The target is the AraC effector-binding domain-containing protein from Candidatus Bathyarchaeota archaeon.

Target sequence: METAVLFDEMEPVIGQLEKVSLIGYVSTVDKSNAEEEETITSELIERLLGKWERVQGIQDDCIYMMWAWDNRIEGTDKEDMFIGFRVSDDSKAPDDMVKKTLPKGGYAVYSMNPAEIEPETWDKMYKQLFSKESGLEESAPFMLQRHVSEEQVDIYIPVKEAEEKPE

Starting binder sequence: PSEYEELIERTIRELRGMGFEEVEPYIEKLERLLEEIQEIDVDSSIAASLILRLLQILAREFIKIARRQEERNRRRR

Computed backbone of the complex, before any changes:
């Protein structure tokens, strides 16, 4: 009988991801306001339900959400939230949508049940992933979610090997 | 097809189970979606799956919004 890990502890898979192109809707969200976040998410989803047929070149059956933050404005909790579809690299966004291109690179991937995600989940992930023991640092200021099923979301966090520092 | 209906009906039932008036706008949206989805001409399994994923995310967000309102109402007594 094999010894199994019986905890809810998250263990990432570190890997490389090829270039990804996404088409969808984006909105700026104040992350300090959870009600605003939930409302805006709902509005973008409702738009996609009405306009999905306008998107060409869809590559899989997953929904992609991306959170991007801007380090230029100190003290704000505003982030850009994107919801959309993975598309071929040559697909063109309709007039009212945007195209996002994620570079080829290294990612830490956490797979979890979206119903079990709590506010503190994110802080735990980032503390674990970027602890001194990991040898990793954040390579870009975003997080990507691939919604695979009702019970599975894959969280991609861009990472690179931590640089040696003179002490 | 029936997966859409089951998801929407389950979500409506959960919202109704909370028992306060502020959930009614979300129930109305879900009922309207149920009618509209039956009219969608989906001729690929990928498109059908994408619609289901969108609905799953939406339902979860409506539940979160309702839960927040429920907590606020409980605080007011």
């Amino acid at each position: 009988m094999e010894t199994a890990v019986l905890f809810d502890e998250m263990e990432p898979v570190i890997g490389q991801l090829e270039k990804v192109s996404l088409i969808g809707y984006v909105s700026t969200v104040d992350k300090s306001n959870a009600e605003e976040e939930e409302t805006i998410t709902s509005e973008l989803i409702e738009r996609l339900l009405g306009k999905w047929e306008r998107v060409q070149g869809i590559q899989d059956d997953c929904i992609y959400m991306m959170w991007a933050w801007d380090n230029r404005i100190e003290g704000t909790d505003k982030e850009d939230m994107f919801i959309g579809f993975r598309v071929s690299d040559d697909s063109k966004a309709p007039d009212d949508m945007v195209k996002k291109t994620l570079p080829k690179g290294g990612y830490a991937v956490y797979s979890m049940n979206p119903a079990e995600i709590e506010p503190e989940t994110w802080d735990k992930m980032y503390k674990q992933l970027f602890s001194k023991e990991s040898g990793l640092e954040e390579s870009a200021p975003f997080m990507l979610q691939r919604h695979v099923s009702e019970e599975q979301v894959d969280i991609y966090i861009p990472v690179k090997e931590a640089e040696e520092k003179p002490e | 097809p029936s997966e859409y209906e089951e998801l929407i009906e389950r979500t409506i039932r959960e919202l109704r189970g909370m028992g306060f008036e502020e959930v009614e706008p979300y129930i109305e949206k879900l009922e309207r979606l149920l009618e509209e989805i039956q009219e969608i001409d989906v001729d690929s399994s990928i498109a059908a799956s994408l619609i289901l994923r969108l609905l799953q995310i939406l339902a979860r967000e409506f539940i979160k919004i309702a839960r927040r309102q429920e907590e606020r109402n409980r605080r007011r007594r």

Structures and outcomes here all come from computed predictions, not from measurements of binding.

The first design swaps L to I at position 50, I to H at position 65 and R to A at position 72, all in the binder's helix 3. It is a poorer predicted binder than the starting sequence, which remains the parent, the best design so far. The binder's I50 keeps target D61 and F85 but trades I58 and C62 for W52. H65 still rests against target E38, while A72 gives up the salt bridge to target E35. No single swap can be blamed from this design alone.

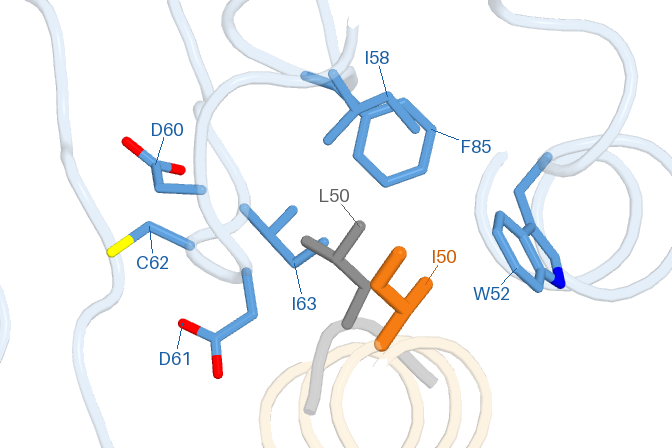
L to I at position 50, with the old side chain gray, the new one orange and target residues, including W52, I58, D61, C62 and F85, blue. Throughout, dashed lines are the polar contacts of just the one model drawn; the text follows the consensus of the predictions, so the two can differ.

Swapping E to G at position 22, in a binder loop, gives a better predicted binder. Neither residue has a steady contact with the target, though the binder's E61 now packs against target E38. Glycine may suit the loop's backbone shape, but the contacts do not really explain the gain. This design becomes the parent, and G22 is carried forward.

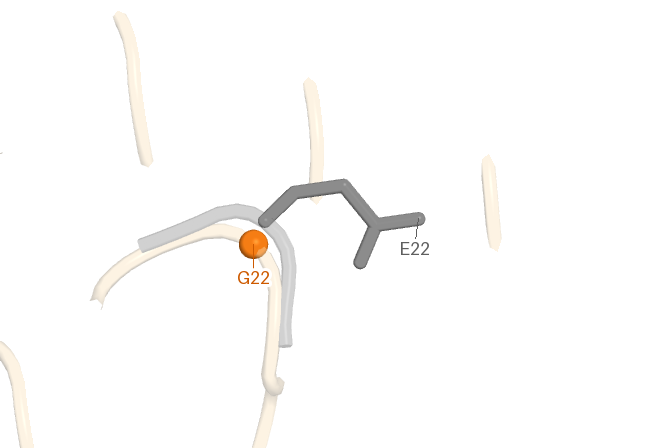
E to G at position 22, with no target residue near enough to draw.

The next design combines L to R at position 7, in helix 1, with I to P at position 57 and R to Y at position 60, in helix 3. It is a much poorer predicted binder. Where L7 only grazed target E150, R7 forms salt bridges with E150 and E151, while the binder's R10 loses its own to E150. P57 keeps target I45 but drops I63 and H147, and Y60 leaves target P114. Proline is a likely culprit, since it removes nonpolar packing and interrupts the helix's hydrogen bonds.

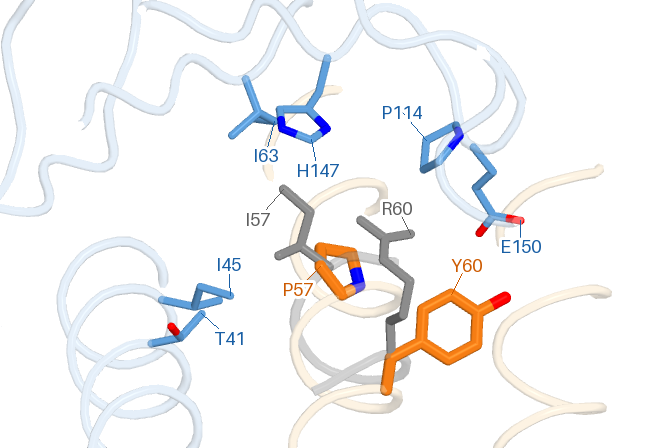
I to P at position 57 and R to Y at position 60, near target I45, I63, P114, H147 and E150.

With L to V at position 54 alone, in helix 3, the design is a much poorer predicted binder. The parent's L54 sits in a hydrophobic pocket of target I45, L48, L49, I63 and F85. The shorter valine no longer reaches L48 or F85, which suggests that this pocket needs a nonpolar side chain long enough to fill it.

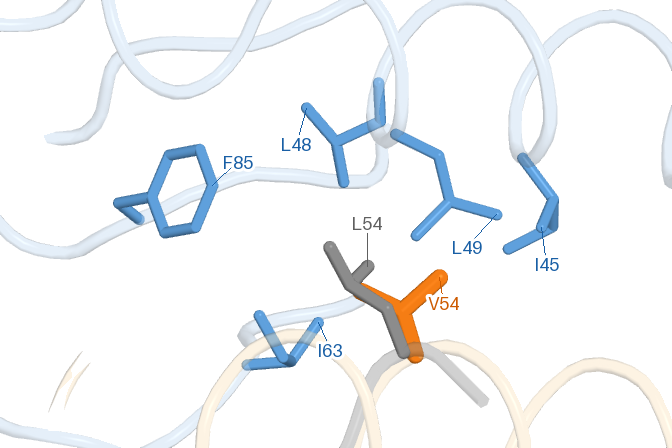
L to V at position 54, among target I45, L48, L49, I63 and F85.

Swapping R to Y at position 72, near the end of helix 3, yields a poorer predicted binder. The arginine pairs with target E35, whereas the uncharged tyrosine finds no lasting partner. The binder's E61 also comes off target E38. A positive charge seems useful beside this acidic stretch of the target.

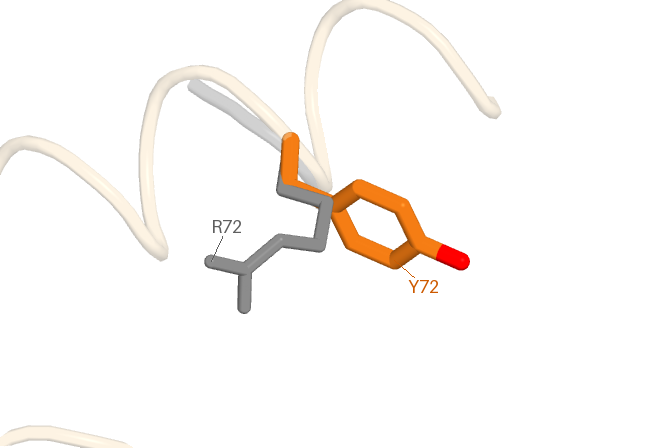
R to Y at position 72, with the old binder laid onto the new pose and no target residue near enough to draw.

A swap of E to A at position 61, in helix 3, leaves predicted binding about the same, so the parent stays. The alanine keeps target E38 and loses T41, while the binder's I65 picks up target E35. In this parent, the glutamate appears dispensable.

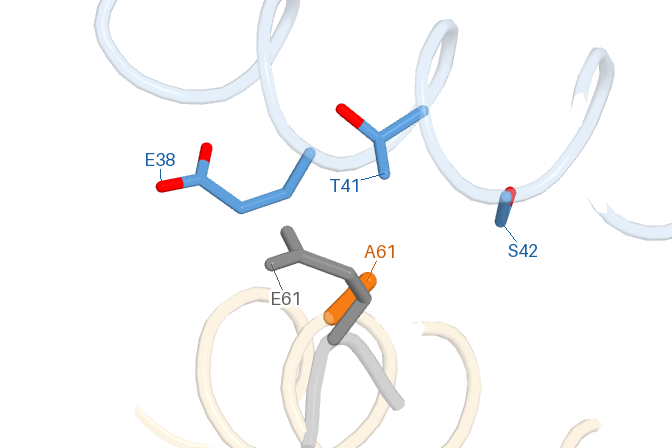
E to A at position 61, beside target E38, T41 and S42.

Another helix 3 design carries R to H at position 53, R to F at position 60 and E to Y at position 61. It is a comparable predicted binder and is not kept. Like the arginine, H53 lies against target I63, V148 and S149, but its hydrogen bond goes to the backbone of target D61 instead of V148. F60 loses target P114, Y61 retains target E38 and T41, and the binder's K64 gains a salt bridge to E38. Gains and losses may cancel.

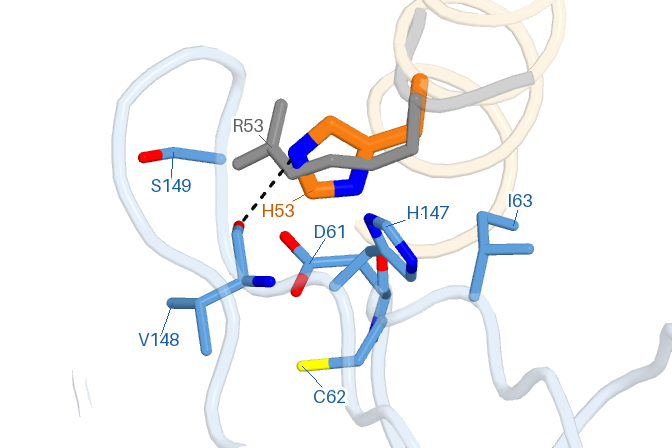
R to H at position 53, near target D61, I63, V148 and S149.

Together, R to Y at position 53, L to N at position 54 and F to G at position 62 make a much poorer predicted binder. The binder shifts on the target. Y53 leaves target V148 and S149 for I45 and H147, N54 withdraws from most of the hydrophobic pocket to hydrogen-bond with target S42, and G62 loses the phenylalanine's contact with that serine. A polar residue at 54 plausibly suits the pocket badly, though the other helix 3 swaps may contribute.

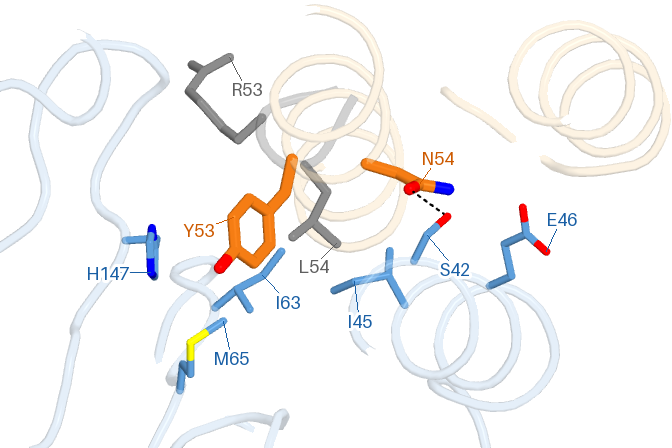
R to Y at position 53 and L to N at position 54, near target S42, I45, I63 and H147, with the old binder laid onto the new pose.

Farther along helix 3, a design swaps E to P at position 61, I to L at position 65 and Q to A at position 69. The result is a much poorer predicted binder. P61 keeps target E38 but not T41, L65 only brushes E38, and A69 loses a faint contact with target E35. The pose moves as well, perhaps because proline distorts the helix that carries most of the interface.

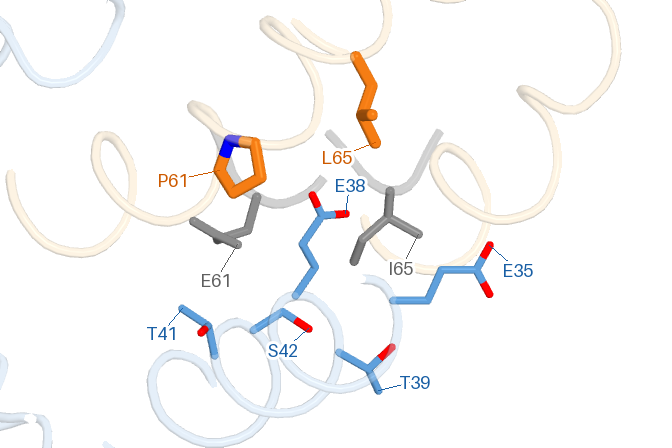
E to P at position 61 and I to L at position 65, facing target E35, E38, T39, T41 and S42.

Swapping R to M at position 60, E to D at position 61 and K to E at position 64 produces a much poorer predicted binder. M60 loses target P114, the binder's D61 holds only target T41, and E64 abandons the lysine's contact with target E38. This part of helix 3 becomes more negative opposite an acidic surface, so repulsion is a reasonable guess.

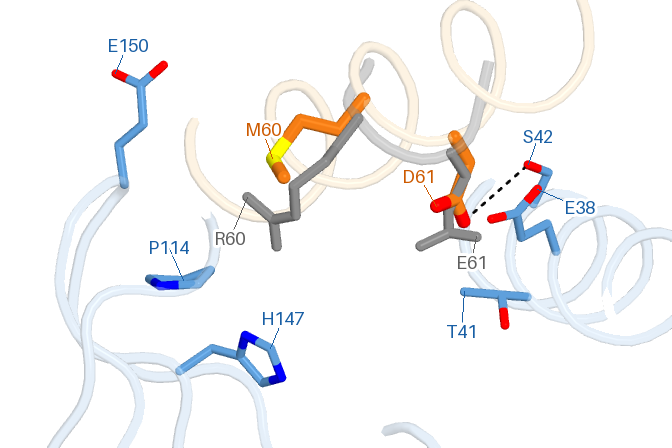
E to D at position 61 and R to M at position 60, near target E38, T41, S42 and P114.

The design with R to H at position 10, in helix 1, plus R to F at position 53 and F to L at position 62, is a much poorer predicted binder. H10 loses the salt bridge to target E150, and L62 comes away from target S42. F53 cannot supply arginine's hydrogen bond to the target's V148 backbone, and settles among target I45, I63, M65 and H147 as the binder repositions. A hydrogen bond from position 53 to the target backbone may help hold the pose.

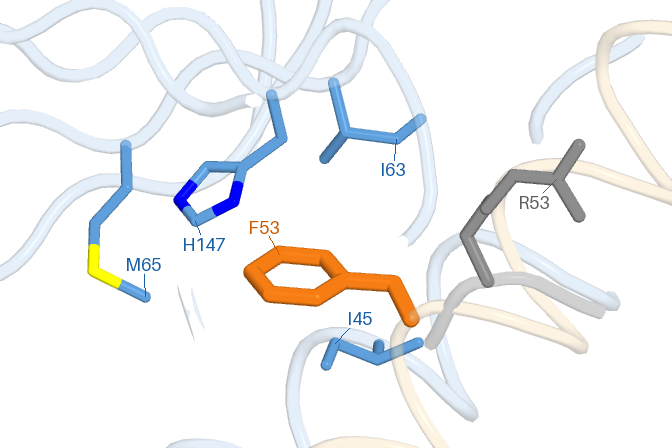
R to F at position 53, among target I45, I63, M65 and H147, with the old binder laid onto the new pose.

On its own, E to H at position 61 gives a poorer predicted binder. The histidine keeps target E38 and T41 and adds a hydrogen bond to the E38 backbone, so the local contacts do not explain the decline. The cost may lie elsewhere, as the binder's L33, L58 and K64 lose touch with target L49, E46 and E38, respectively.

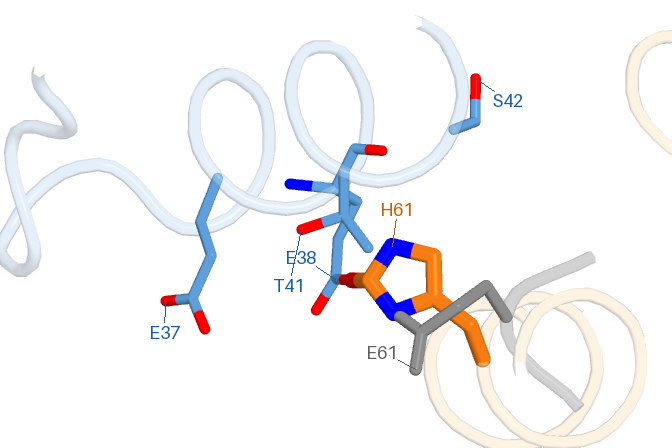
E to H at position 61, beside target E37, E38, T41 and S42.

A design swapping R to D at position 60, E to D at position 61 and R to L at position 72 is a much poorer predicted binder. The binder's D60 loses target P114, its D61 only skims target T41 and S42, and L72 cannot pair with target E35. Removing these arginines and adding an acid probably worsens the charge match with the target.

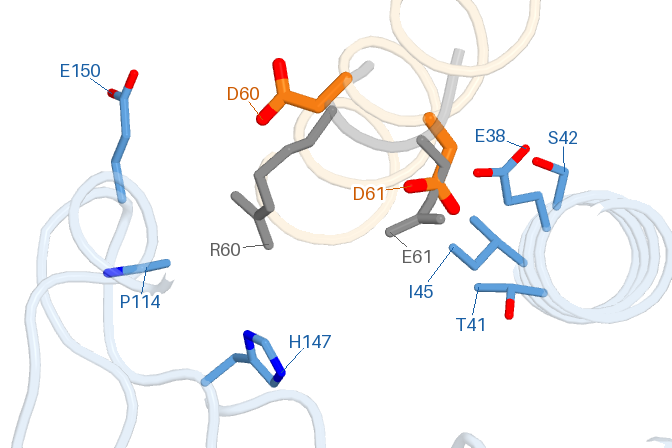
E to D at position 61 and R to D at position 60, near target E38, T41, S42 and P114.

With R to Y at position 10, the design is about as good a predicted binder as the parent, which is retained. The salt bridge to target E150 disappears, as does a hydrogen bond from the binder's Q56 to the E150 backbone. These polar links evidently add little here.

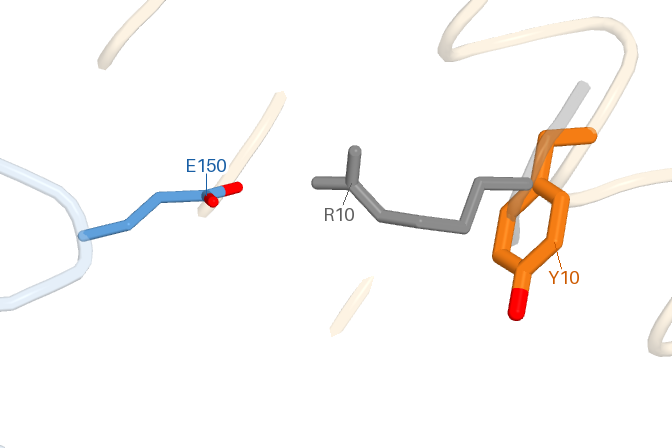
R to Y at position 10, with target E150.

The next design swaps V to I at position 42, in a loop, along with F to E at position 62 and I to L at position 65, in helix 3. It is a better predicted binder. Neither loop residue steadily touches the target. E62 hydrogen-bonds to target S42, where phenylalanine only packed, and L65 reaches target E35 as well as E38. In helix 2, the binder's R32 gains a salt bridge to target E46. A polar partner may suit the serine's hydroxyl, but the credit cannot be divided. All three swaps enter the new parent.

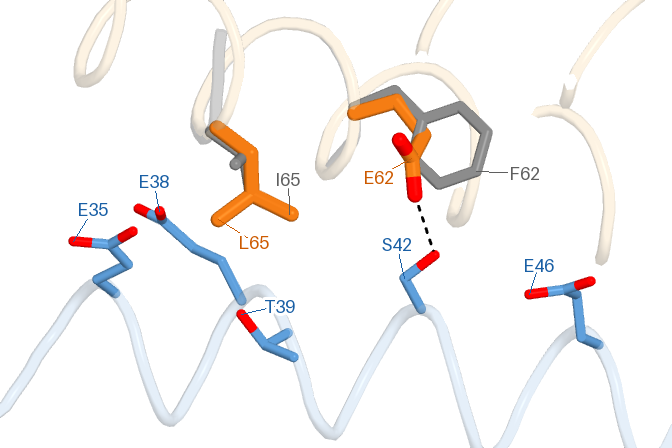
I to L at position 65 and F to E at position 62, facing target E35, E38, T39, S42 and E46.

Swapping L to A at position 50, E to A at position 61 and Q to A at position 69 gives a comparable predicted binder, and the parent is unchanged. A50 keeps target D61 and F85 but loses I58 and C62. A61 still touches target E38 and T41, without the glutamate's like charge beside E38. Position 69 has no steady contact before or after.

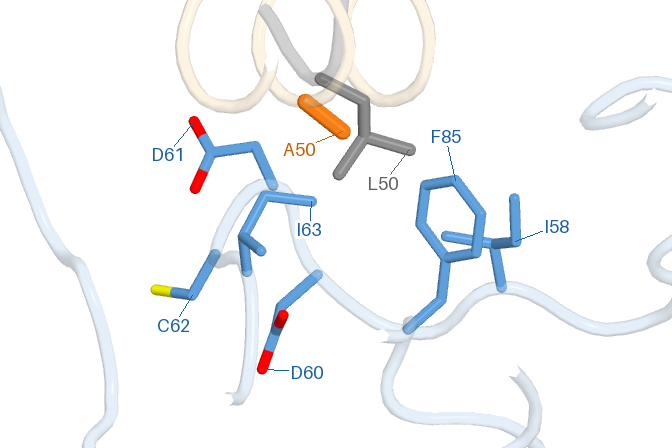
L to A at position 50, near target I58, D61, C62 and F85.

Taken alone, L to A at position 50 leaves predicted binding about level and is not adopted. The alanine again loses target I58 and C62, while the binder's I42, I46 and I51 gain contacts with target W52, D60 and L49, respectively. This neighboring packing may compensate for the smaller side chain.

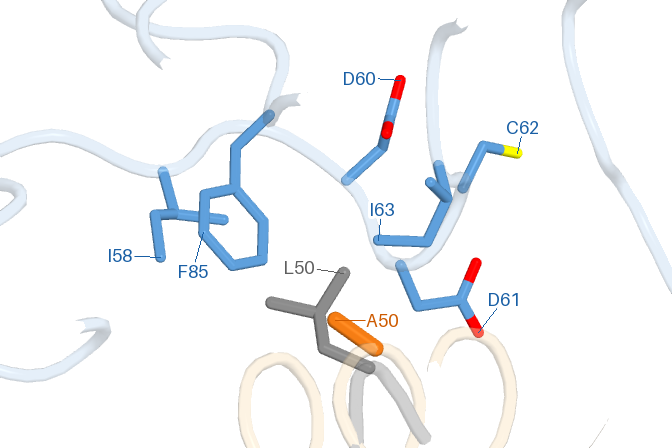
L to A at position 50, with target I58, D60, D61, C62, I63 and F85.

On the current parent, E to A at position 61 alone makes a much poorer predicted binder. The glutamate lies against target E38 and T41, but the alanine holds neither, and the binder's L33 loses target E46. The same swap made little difference in the earlier parent or alongside the alanines at 50 and 69, where A61 still touched the target. Its effect seems to depend on the surrounding sequence, and the contacts do not fully explain so large a drop.

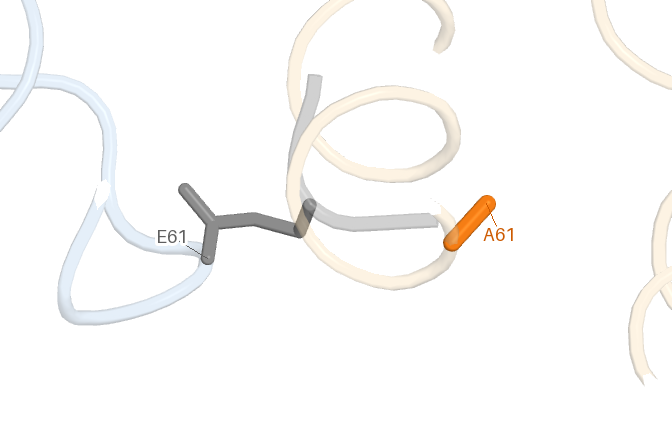
E to A at position 61, with the old binder laid onto the new pose and no target residue near enough to draw.

The best design overall carries E to G at position 22, V to I at position 42, F to E at position 62 and I to L at position 65. It is a better predicted binder than the start, and its interface is modelled with confidence.

Final binder sequence: PSEYEELIERTIRELRGMGFEGVEPYIEKLERLLEEIQEIDIDSSIAASLILRLLQILAREEIKLARRQEERNRRRR

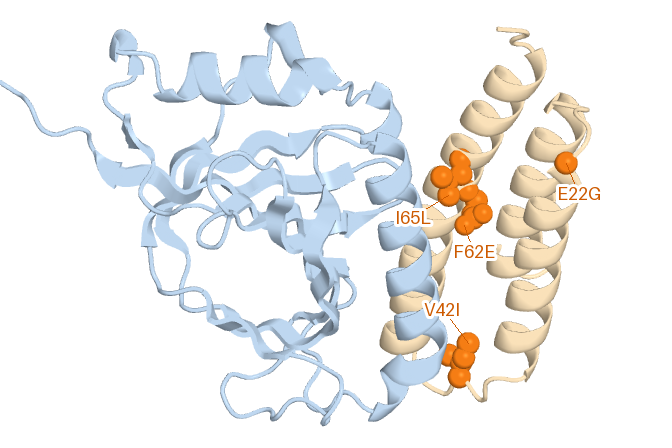
The whole final complex, with the target pale blue, the binder pale orange and side chains that differ from the start as orange spheres.

The predictions favor an unbroken helix 3 with a nonpolar face against the target. Binder L54 has the clearest support, filling the pocket of target I45, L48, L49, I63 and F85, with binder I57 alongside and A47 and I51 against target W52. Position 50 tolerates alanine. At position 53, arginine or histidine, each hydrogen-bonding to the target backbone, accompanies a retained pose, while tyrosine and phenylalanine appear only in much poorer designs that carry other swaps.

Around that core, the predictions favor positive side chains facing the target's acids: binder R72 at target E35, K64 and R68 at target E38, and K29 and R32 at target E46. Of these, only R72 is tested alone, and the R10 salt bridge to target E150 appears optional. Glutamate at 62 for target S42, leucine at 65 and isoleucine at 42 are favored as a set, and glycine at 22 is favored on its own. Position 61 depends on context and is safest left as glutamate in the final sequence.

The predictions disfavor a shorter side chain at 54 and the loss of arginine at 72. Judging from combined swaps, they also disfavor a polar residue at 54, proline within helix 3, and acids in place of the positive residues at 60 and 64.